Designing an antibody against a PRC-barrel domain

This site posed a mixed chemical problem: acidic side chains lay beside hydrophobic ones, across both strands and loops. A binder had to cover the nonpolar surface while providing partners for any charges and backbone groups it buried.

The target was a bacterial PRC-barrel domain-containing protein: MRFCEFQDKEVINACDCCKLGYVVDLIIDECSGCIEAVIVPKCGKFCGLFSDGSEYVIPFKCIKRIGPDIILVEIHEER

The starting binder was an antibody Fv, with chains VH and VL: VH: QVQLQQSGPELVKPGASVKISCKASGYTFTDHPYNWVKQRPGQGLEWIGRINPKNDTINYSEKFKGKATLTADKSSSTAYMHLSSLTSVDSAVYFCARDLVTRGPGFRMGYWGQGTSVTVSS VL: DILLTQSPAILSVSPGERVSLSCRASQSVGYVLHWYQQRTNGSPRPLIKYKKILNSGIPSRFSGSGSGTDFTLNINSVESEDIADYFCQQADNYPLTFGAGTKLELK

Predicted starting complex, target first:
């Protein structure tokens, strides 16, 4: 799967069925080359003027399913 | 835009208490946790604790348990820190800071208040 | 508690030079390592989040790298406005902890 295809999928949290948005960035472990987390901005691409800068940082292990149109994640309230 | 406005400077005597306020604006107050940080002159930063007004979860640094009490008032969009039994080592600038991350690992202090100076004089 | 050791404590440089500021953690913090700038009498300003991601409004001359226990903040070409204290902070584990800072000075 190409990263651009991954970015076109809507991220949905299974825990509360919230639509979280779309992946815009990754955190990679430089030693192992593994993806550690994905970054989903809380506002859409054109919300910069009124954006509060919030984002979701989703550990890669929290991704439960990657479908054709949806990335299903399982995120609980903070630890 | 996102703003954290802290209450003004405090000059107090040893043994007194203070309550510092941190009023949030420009976003939904309950969507973000609030951190409190101490900075003494010429010193680094010390994390005091964190309050999440969404579920009333509070985490304290062990060093500040018994010294600091964190609360939040959802109706006024204001986080508070109460400091008790003040001594000279409590003289510092105290910051409130909002996380940028609403969910996920790590608490990043993305927006900071202007700081509140507390001076404990003998 | 996770100790963050920053070095050097003070760094004197000429404008236009490239600088590297080190932050070493006493145990792994994964990728949950952030950098802040604090000018005299100012509030901390977020620079780098999650070891490498520039915060909004931060000039591209700033960059971050590292992993696990060893992290670096780079300023590609130092400008006079970059004179400040720089702190790393881990948020992987409670209690949240900060490094003691690196003071950046111009020669």
């Amino acid at each position: 799967m190409r990263f651009c295809e991954f970015q076109d999928k809507e991220v949905i949290n299974a825990c509360d069925c919230c639509k979280l948005g779309y992946v815009v960035d990754l955190i990679i472990d430089e030693c192992s080359g593994c993806i550690e987390a994905v970054i989903v901005p809380k506002c859409g691409k054109f919300c910069g003027l009124f954006s509060d800068g919030s984002e979701y940082v989703i550990p890669f292990k929290c991704i439960k399913r990657i479908g054709p149109d949806i990335i299903l994640v399982e995120i609980h309230e903070e630890r | 835009q996102v703003q954290l406005q802290q209450s003004g400077p405090e000059l107090v005597k040893p043994g007194a208490s203070v309550k510092i306020s941190c009023k949030a604006s420009g976003y939904t107050f309950t969507d973000h946790p609030y951190n409190w940080v101490k900075q003494r002159p010429g010193q680094g930063l010390e994390w005091i604790g964190r309050i999440n007004p969404k579920n009333d979860t509070i985490n304290y640094s062990e060093k500040f348990k018994g010294k600091a009490t964190l609360t939040a008032d959802k109706s006024s969009s204001t986080a508070y820190m109460h400091l008790s039994s003040l001594t000279s080592v409590d003289s510092a600038v105290y910051f409130c800071a909002r996380d940028l991350v609403t969910r996920g690992p790590g608490f990043r202090m993305g927006y900071w208040g202007q700081g509140t100076s507390v001076t404990v004089s003998s | 508690d996770i100790l963050l050791t920053q070095s050097p404590a003070i760094l004197s440089v000429s404008p236009g030079e490239r600088v590297s500021l080190s932050c070493r953690a006493s145990q792994s913090v994964g990728y949950v390592l952030h950098w802040y700038q604090q000018r005299t009498n100012g509030s901390p300003r977020p620079l780098i989040k999650y070891k490498k991601i520039l915060n909004s409004g931060i000039p591209s001359r700033f960059s971050g790298s590292g992993s696990g226990t060893d992290f670096t903040l780079n300023i590609n070409s130092v400008e006079s406005e970059d004179i400040a204290d720089y702190f790393c902070q881990q948020a992987d584990n409670y209690p949240l902890t900060f490094g003691a800072g690196t003071k950046l000075e111009l020669k």

Numbering is sequential along each chain. All complexes were modeled and all binding outcomes predicted, with nothing measured.

At the start, VH CDR3 ran along the target's Glu55–Val57 strand, hydrogen bonding backbone to backbone, while VL covered the area around target Ile27.

The first round changed the binder by VH Arg98Leu/Pro105Phe and VL Tyr31Asp. The predicted result was a large impairment. Arg98 had formed a salt bridge with target Asp52, Pro105 had rested on target Val57 and Pro59, and Tyr31 on target Ile27, Glu36 and Ala37. The variant could not be placed reliably. Losing a salt bridge or putting an acid beside Glu36 could each have been costly.

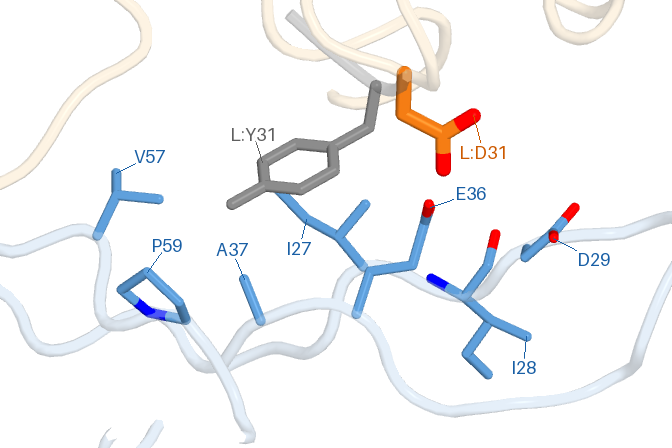
VL Tyr31Asp, overlaid on the earlier pose near target Ile27, Glu36 and Ala37, with the old side chain gray, the new orange and target residues blue. Only one of the repeated predictions is pictured each time, with dashes for its possible hydrogen bonds; some don't hold up in repeat predictions, and the text doesn't count them.

With VH Asn52Asp/Arg103Lys and VL Tyr50Val, predicted affinity fell sharply. Arg103 had paired with target Asp16 and lain against target Tyr56 and Ile75, while Tyr50 had covered target Ile27 and Val57. No dependable pose emerged. Lysine keeps the charge but lacks arginine's flat guanidinium, and valine has far less reach than tyrosine; either might have mattered.

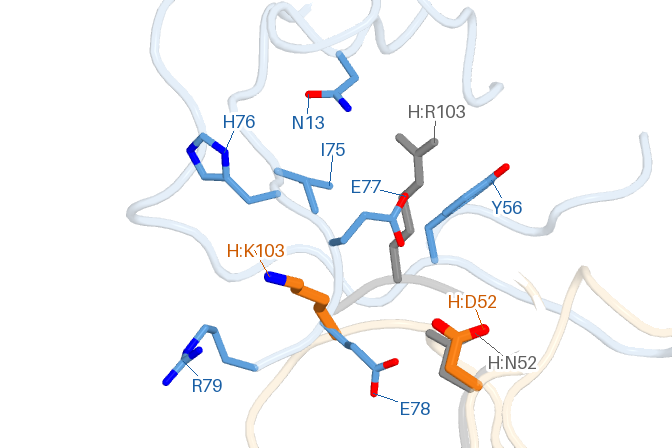
VH Arg103Lys/Asn52Asp, overlaid on the earlier pose near target Tyr56, Ile75 and Glu78.

The variant with VH Pro105Val/Phe107Arg and VL Lys49Asn was predicted to bind less tightly than the starting design. It gave up the packing of Phe107 on target Glu78 and the salt bridge from Lys49 to target Glu55. Its pose was uncertain, so the effect of Val105 could not be read.

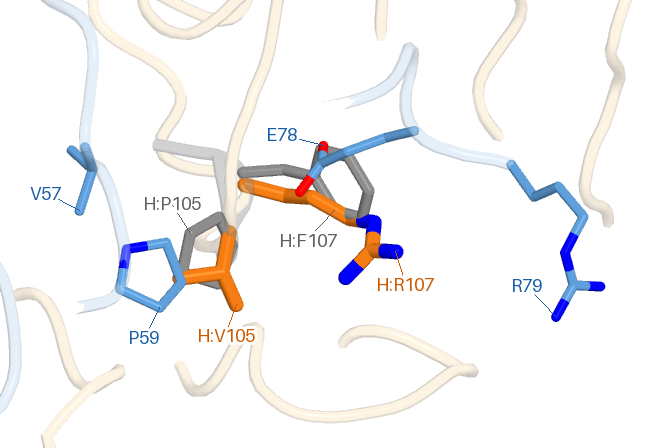
VH Pro105Val/Phe107Arg with target Val57, Pro59, Glu78 and Arg79.

VH Pro105Tyr with VL Tyr50Leu greatly hindered predicted binding. Both original residues had touched target Val57, and the new complex was unresolved. A large ring at VH 105 may have crowded the strand, or leucine may have covered it poorly.

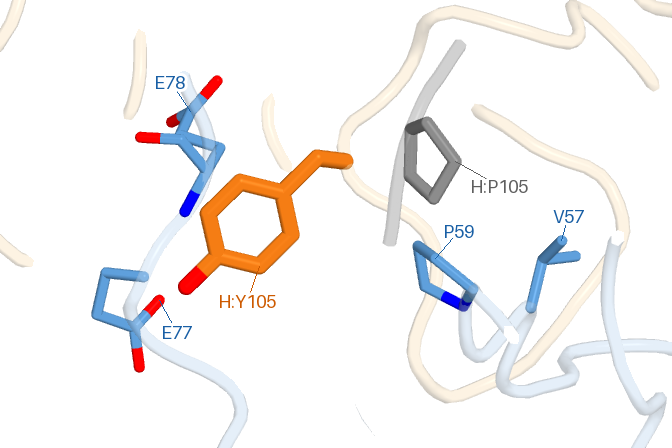
VH Pro105Tyr, overlaid on the earlier pose near target Val57 and Pro59.

The next variant, VH Arg98Ser/Gly104Phe with VL Tyr94Gln, was expected to show weaker binding. Gly104 and Tyr94 had only grazed the target, whereas Arg98 had held target Asp52 and Ser54. Without a trustworthy pose, the missing arginine and the added bulk within the loop both remained suspects.

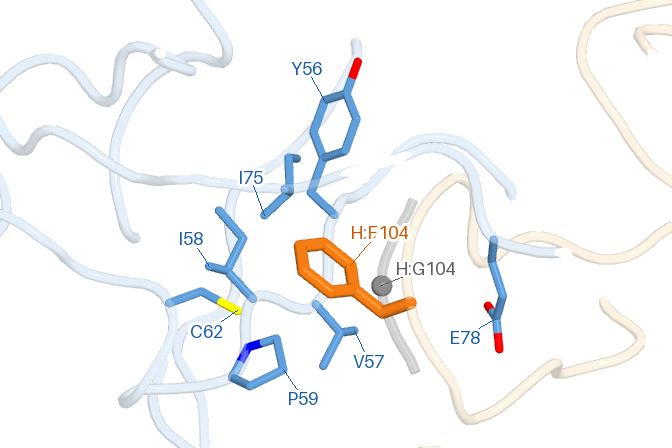
VH Gly104Phe with target Tyr56, Val57 and Pro59.

Another round brought VH Thr57Asn and VL Tyr31Phe/Ile53Lys/Tyr94Leu, with no net effect on predicted binding. Phe31 kept the tyrosine's contacts and also reached target Val57, and Lys53 paired with target Asp25. However, VH Asp31 lost its salt bridge to target Lys42, so gains and losses may have canceled. The starting design remained the best so far.

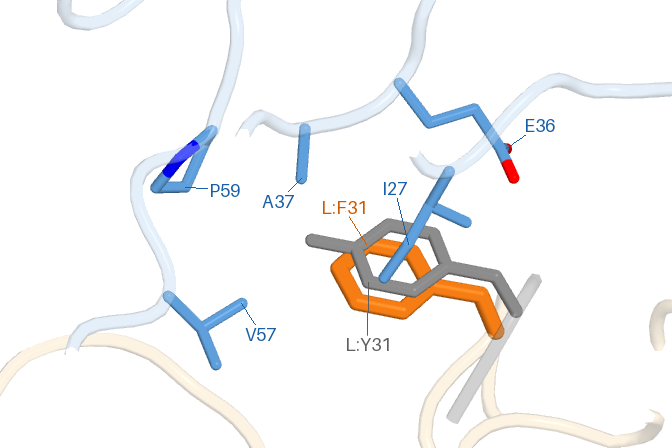
VL Tyr31Phe with target Ile27, Glu36, Ala37 and Val57.

After VH Tyr27Arg/Arg50His/Pro105Ile, predicted affinity held about level. Unlike proline, isoleucine has a backbone NH, and Ile105 made a backbone hydrogen bond with target Val57 while still touching target Pro59. Elsewhere, VH Arg98 lost its bond to target Ser54, and the other two new residues made no steady contact. These substitutions were not kept.

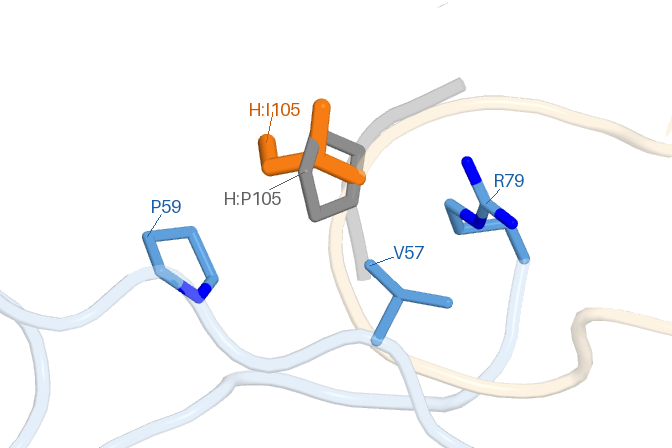
VH Pro105Ile with target Val57, Pro59 and Arg79.

The variant with VH Leu100Gly/Thr102Leu/Pro105Val and VL Asp92Leu was predicted to bind far more tightly, and became the best design so far. Gly100 and Leu102 preserved the backbone bonds to target Glu55, and Leu102 packed against target Lys42 as well as Tyr56. Val105 added a backbone bond to target Val57 while retaining proline's packing. Leu92 made no steady contact.

Better strand pairing and wider nonpolar contact plausibly worked together. Valine at 105 had also appeared in a variant predicted to be weaker, so it could not claim the credit alone.

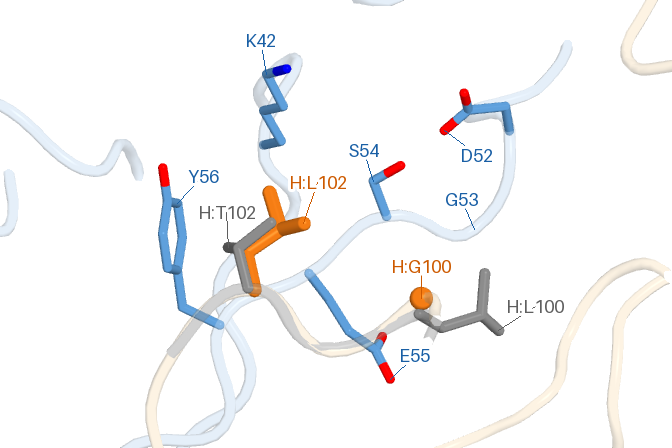
VH Thr102Leu/Leu100Gly with target Lys42, Gly53, Glu55 and Tyr56.

On this new background, VH Val105Trp with VL Ser56Gly severely hindered predicted binding, leaving no credible pose. Ser56 had lacked steady contact, which pointed toward the tryptophan. As with phenylalanine and tyrosine earlier, an aromatic ring probably fitted badly against target Val57 and Pro59.

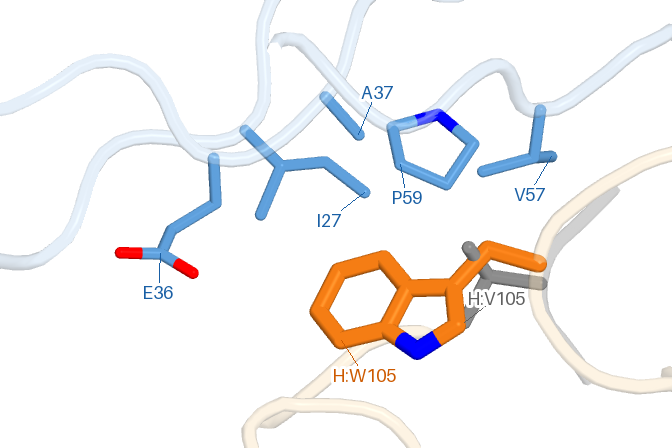
VH Val105Trp with target Ile27, Val57 and Pro59.

VH Arg50Tyr/Lys54Asn/Leu102Val/Gly106Gln was expected to bind much more weakly than the best design so far. Arg50 and Gly106 had hydrogen bonded to target Arg79, Lys54 had paired with target Glu78, and Leu102 had spanned target Lys42 and Tyr56. With all these positions changed and the pose in doubt, no single cause stood out.

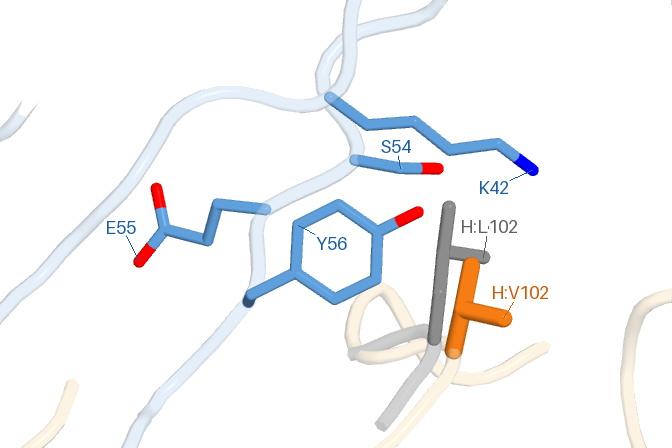
VH Leu102Val with target Lys42, Glu55 and Tyr56.

The binder was next changed by VH Arg50Tyr/Gly100Met and VL Ile53Tyr, and predicted binding was impaired. Met100 kept the backbone bond to target Glu55 and added packing on target Gly53, but Tyr53 merely brushed the surface. Tyr50 lost arginine's bond to the backbone of target Arg79, and VH His32 switched from target Ser54 to Lys42. Those polar losses perhaps outweighed the extra packing.

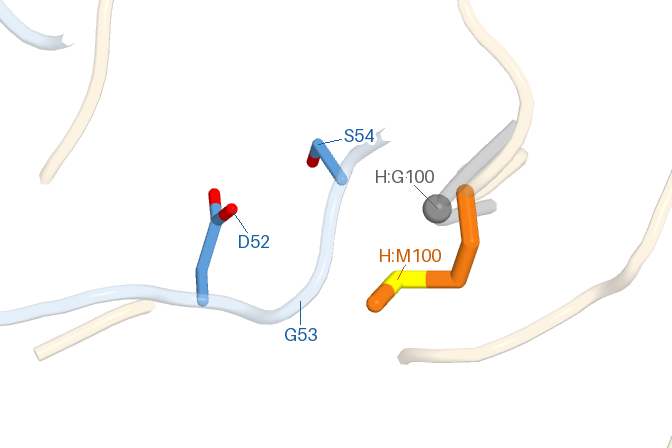
VH Gly100Met with target Asp52, Gly53 and Ser54.

As a result of VH His32Asn/Thr57Asn and VL Ile53Lys, predicted affinity increased, and all three were carried forward. Asn32 preserved the hydrogen bond to target Ser54, while Asn57 and Lys53 touched the target only lightly. VH Asn59 and VL Tyr94 gained bonds to the backbone of target Arg79, but VL Lys49 lost its salt bridge to target Glu55. The contacts did not clearly explain the gain.

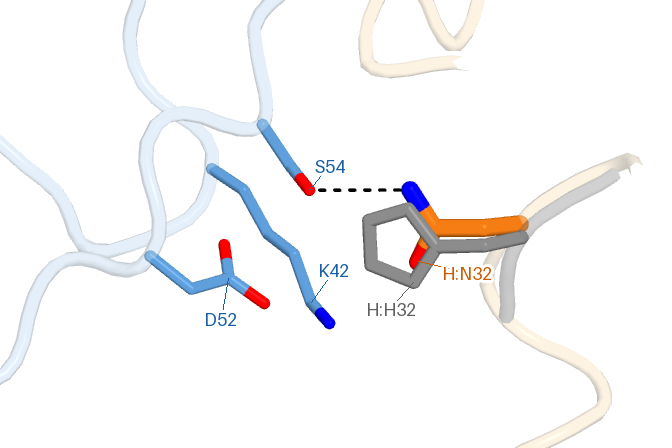
VH His32Asn with target Lys42, Asp52 and Ser54.

The VH Gly100Leu/Leu102Pro/Phe107Val variant was predicted to bind about as tightly as the best design so far, and was not kept. Pro102, lacking an NH, lost the backbone bond to target Glu55, and it no longer reached target Lys42. Val107 fell away from target Arg79. New contacts from VH Tyr27 to target Phe50 and Ser51 may have compensated.

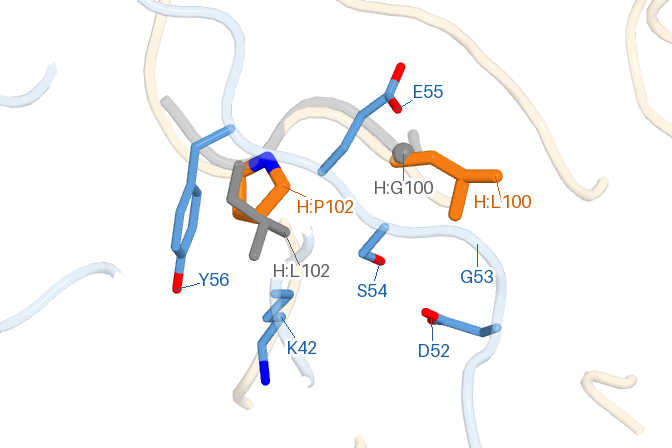
VH Leu102Pro/Gly100Leu with target Lys42, Ser54, Glu55 and Tyr56.

VL Tyr31Phe/Val32Leu helped predicted binding, and both substitutions were retained. Phe31 extended the ring's packing from target Ile27 and Glu36 to Ala37 and Val57, a largely nonpolar patch that could suit a ring without a hydroxyl. Leu32 made no steady contact but may have acted indirectly. Phe31 had earlier belonged to a neutral combination, so any benefit seemed to depend on context.

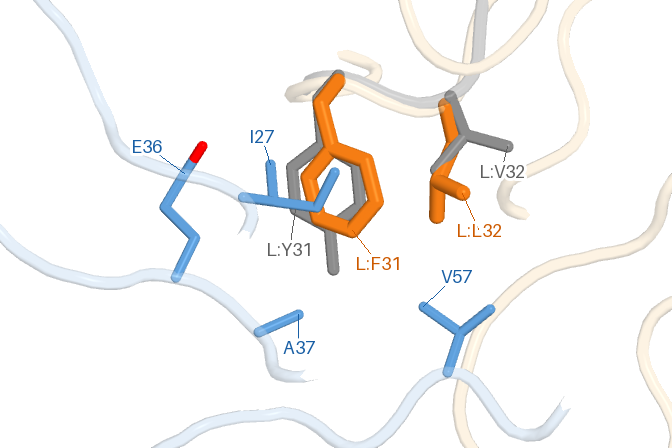
VL Tyr31Phe/Val32Leu with target Ile27, Glu36, Ala37 and Val57.

The variant with VH Asn59Lys/Leu102Arg and VL Tyr50Arg was expected to show far weaker binding, and yielded no reliable pose. Leu102 had lain against target Lys42, where arginine could bring repulsion. Tyr50 had covered target Ile27 and Val57 and hydrogen bonded to target Glu55, so replacing it probably disturbed the hydrophobic patch.

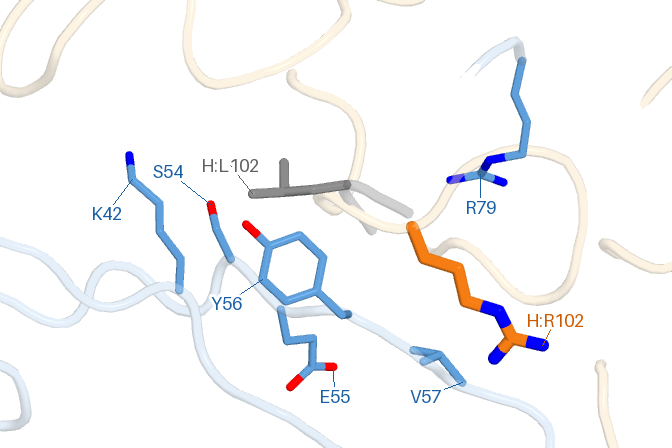
VH Leu102Arg, overlaid on the earlier pose near target Lys42, Glu55 and Tyr56.

The best design overall carried VH His32Asn/Thr57Asn/Leu100Gly/Thr102Leu/Pro105Val and VL Tyr31Phe/Val32Leu/Ile53Lys/Asp92Leu. It had a confidently modeled interface and was predicted to bind far better than the start.

Its sequence was: VH: QVQLQQSGPELVKPGASVKISCKASGYTFTDNPYNWVKQRPGQGLEWIGRINPKNDNINYSEKFKGKATLTADKSSSTAYMHLSSLTSVDSAVYFCARDGVLRGVGFRMGYWGQGTSVTVSS VL: DILLTQSPAILSVSPGERVSLSCRASQSVGFLLHWYQQRTNGSPRPLIKYKKKLNSGIPSRFSGSGSGTDFTLNINSVESEDIADYFCQQALNYPLTFGAGTKLELK

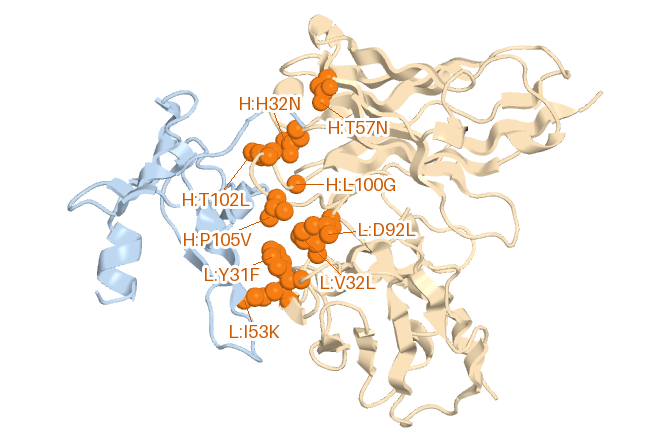
The whole final complex, with the target pale blue, the binder pale orange and side chains that differ from the start as orange spheres.

The predictions favored a VH CDR3 that paired its backbone with target Glu55 and Val57, with leucine at VH 102 against target Lys42 and Tyr56, and a compact branched residue at VH 105 against target Val57 and Pro59. They favored aromatic cover of target Ile27 and Val57 by VL Phe31 and Tyr50. Positive side chains met the surrounding acids: VH Arg98 at target Asp52, VH Arg103 at target Asp16, VH Arg108 and VL Lys49 at target Glu55, and VL Lys52 and Lys53 at target Glu30 and Asp25.

The predictions disfavored aromatic rings at VH 105, replacement of VH Arg98 or VL Tyr50, and new charges beside like charges at VH 102 or VL 31. Since every round combined substitutions, each of these preferences remained an inference.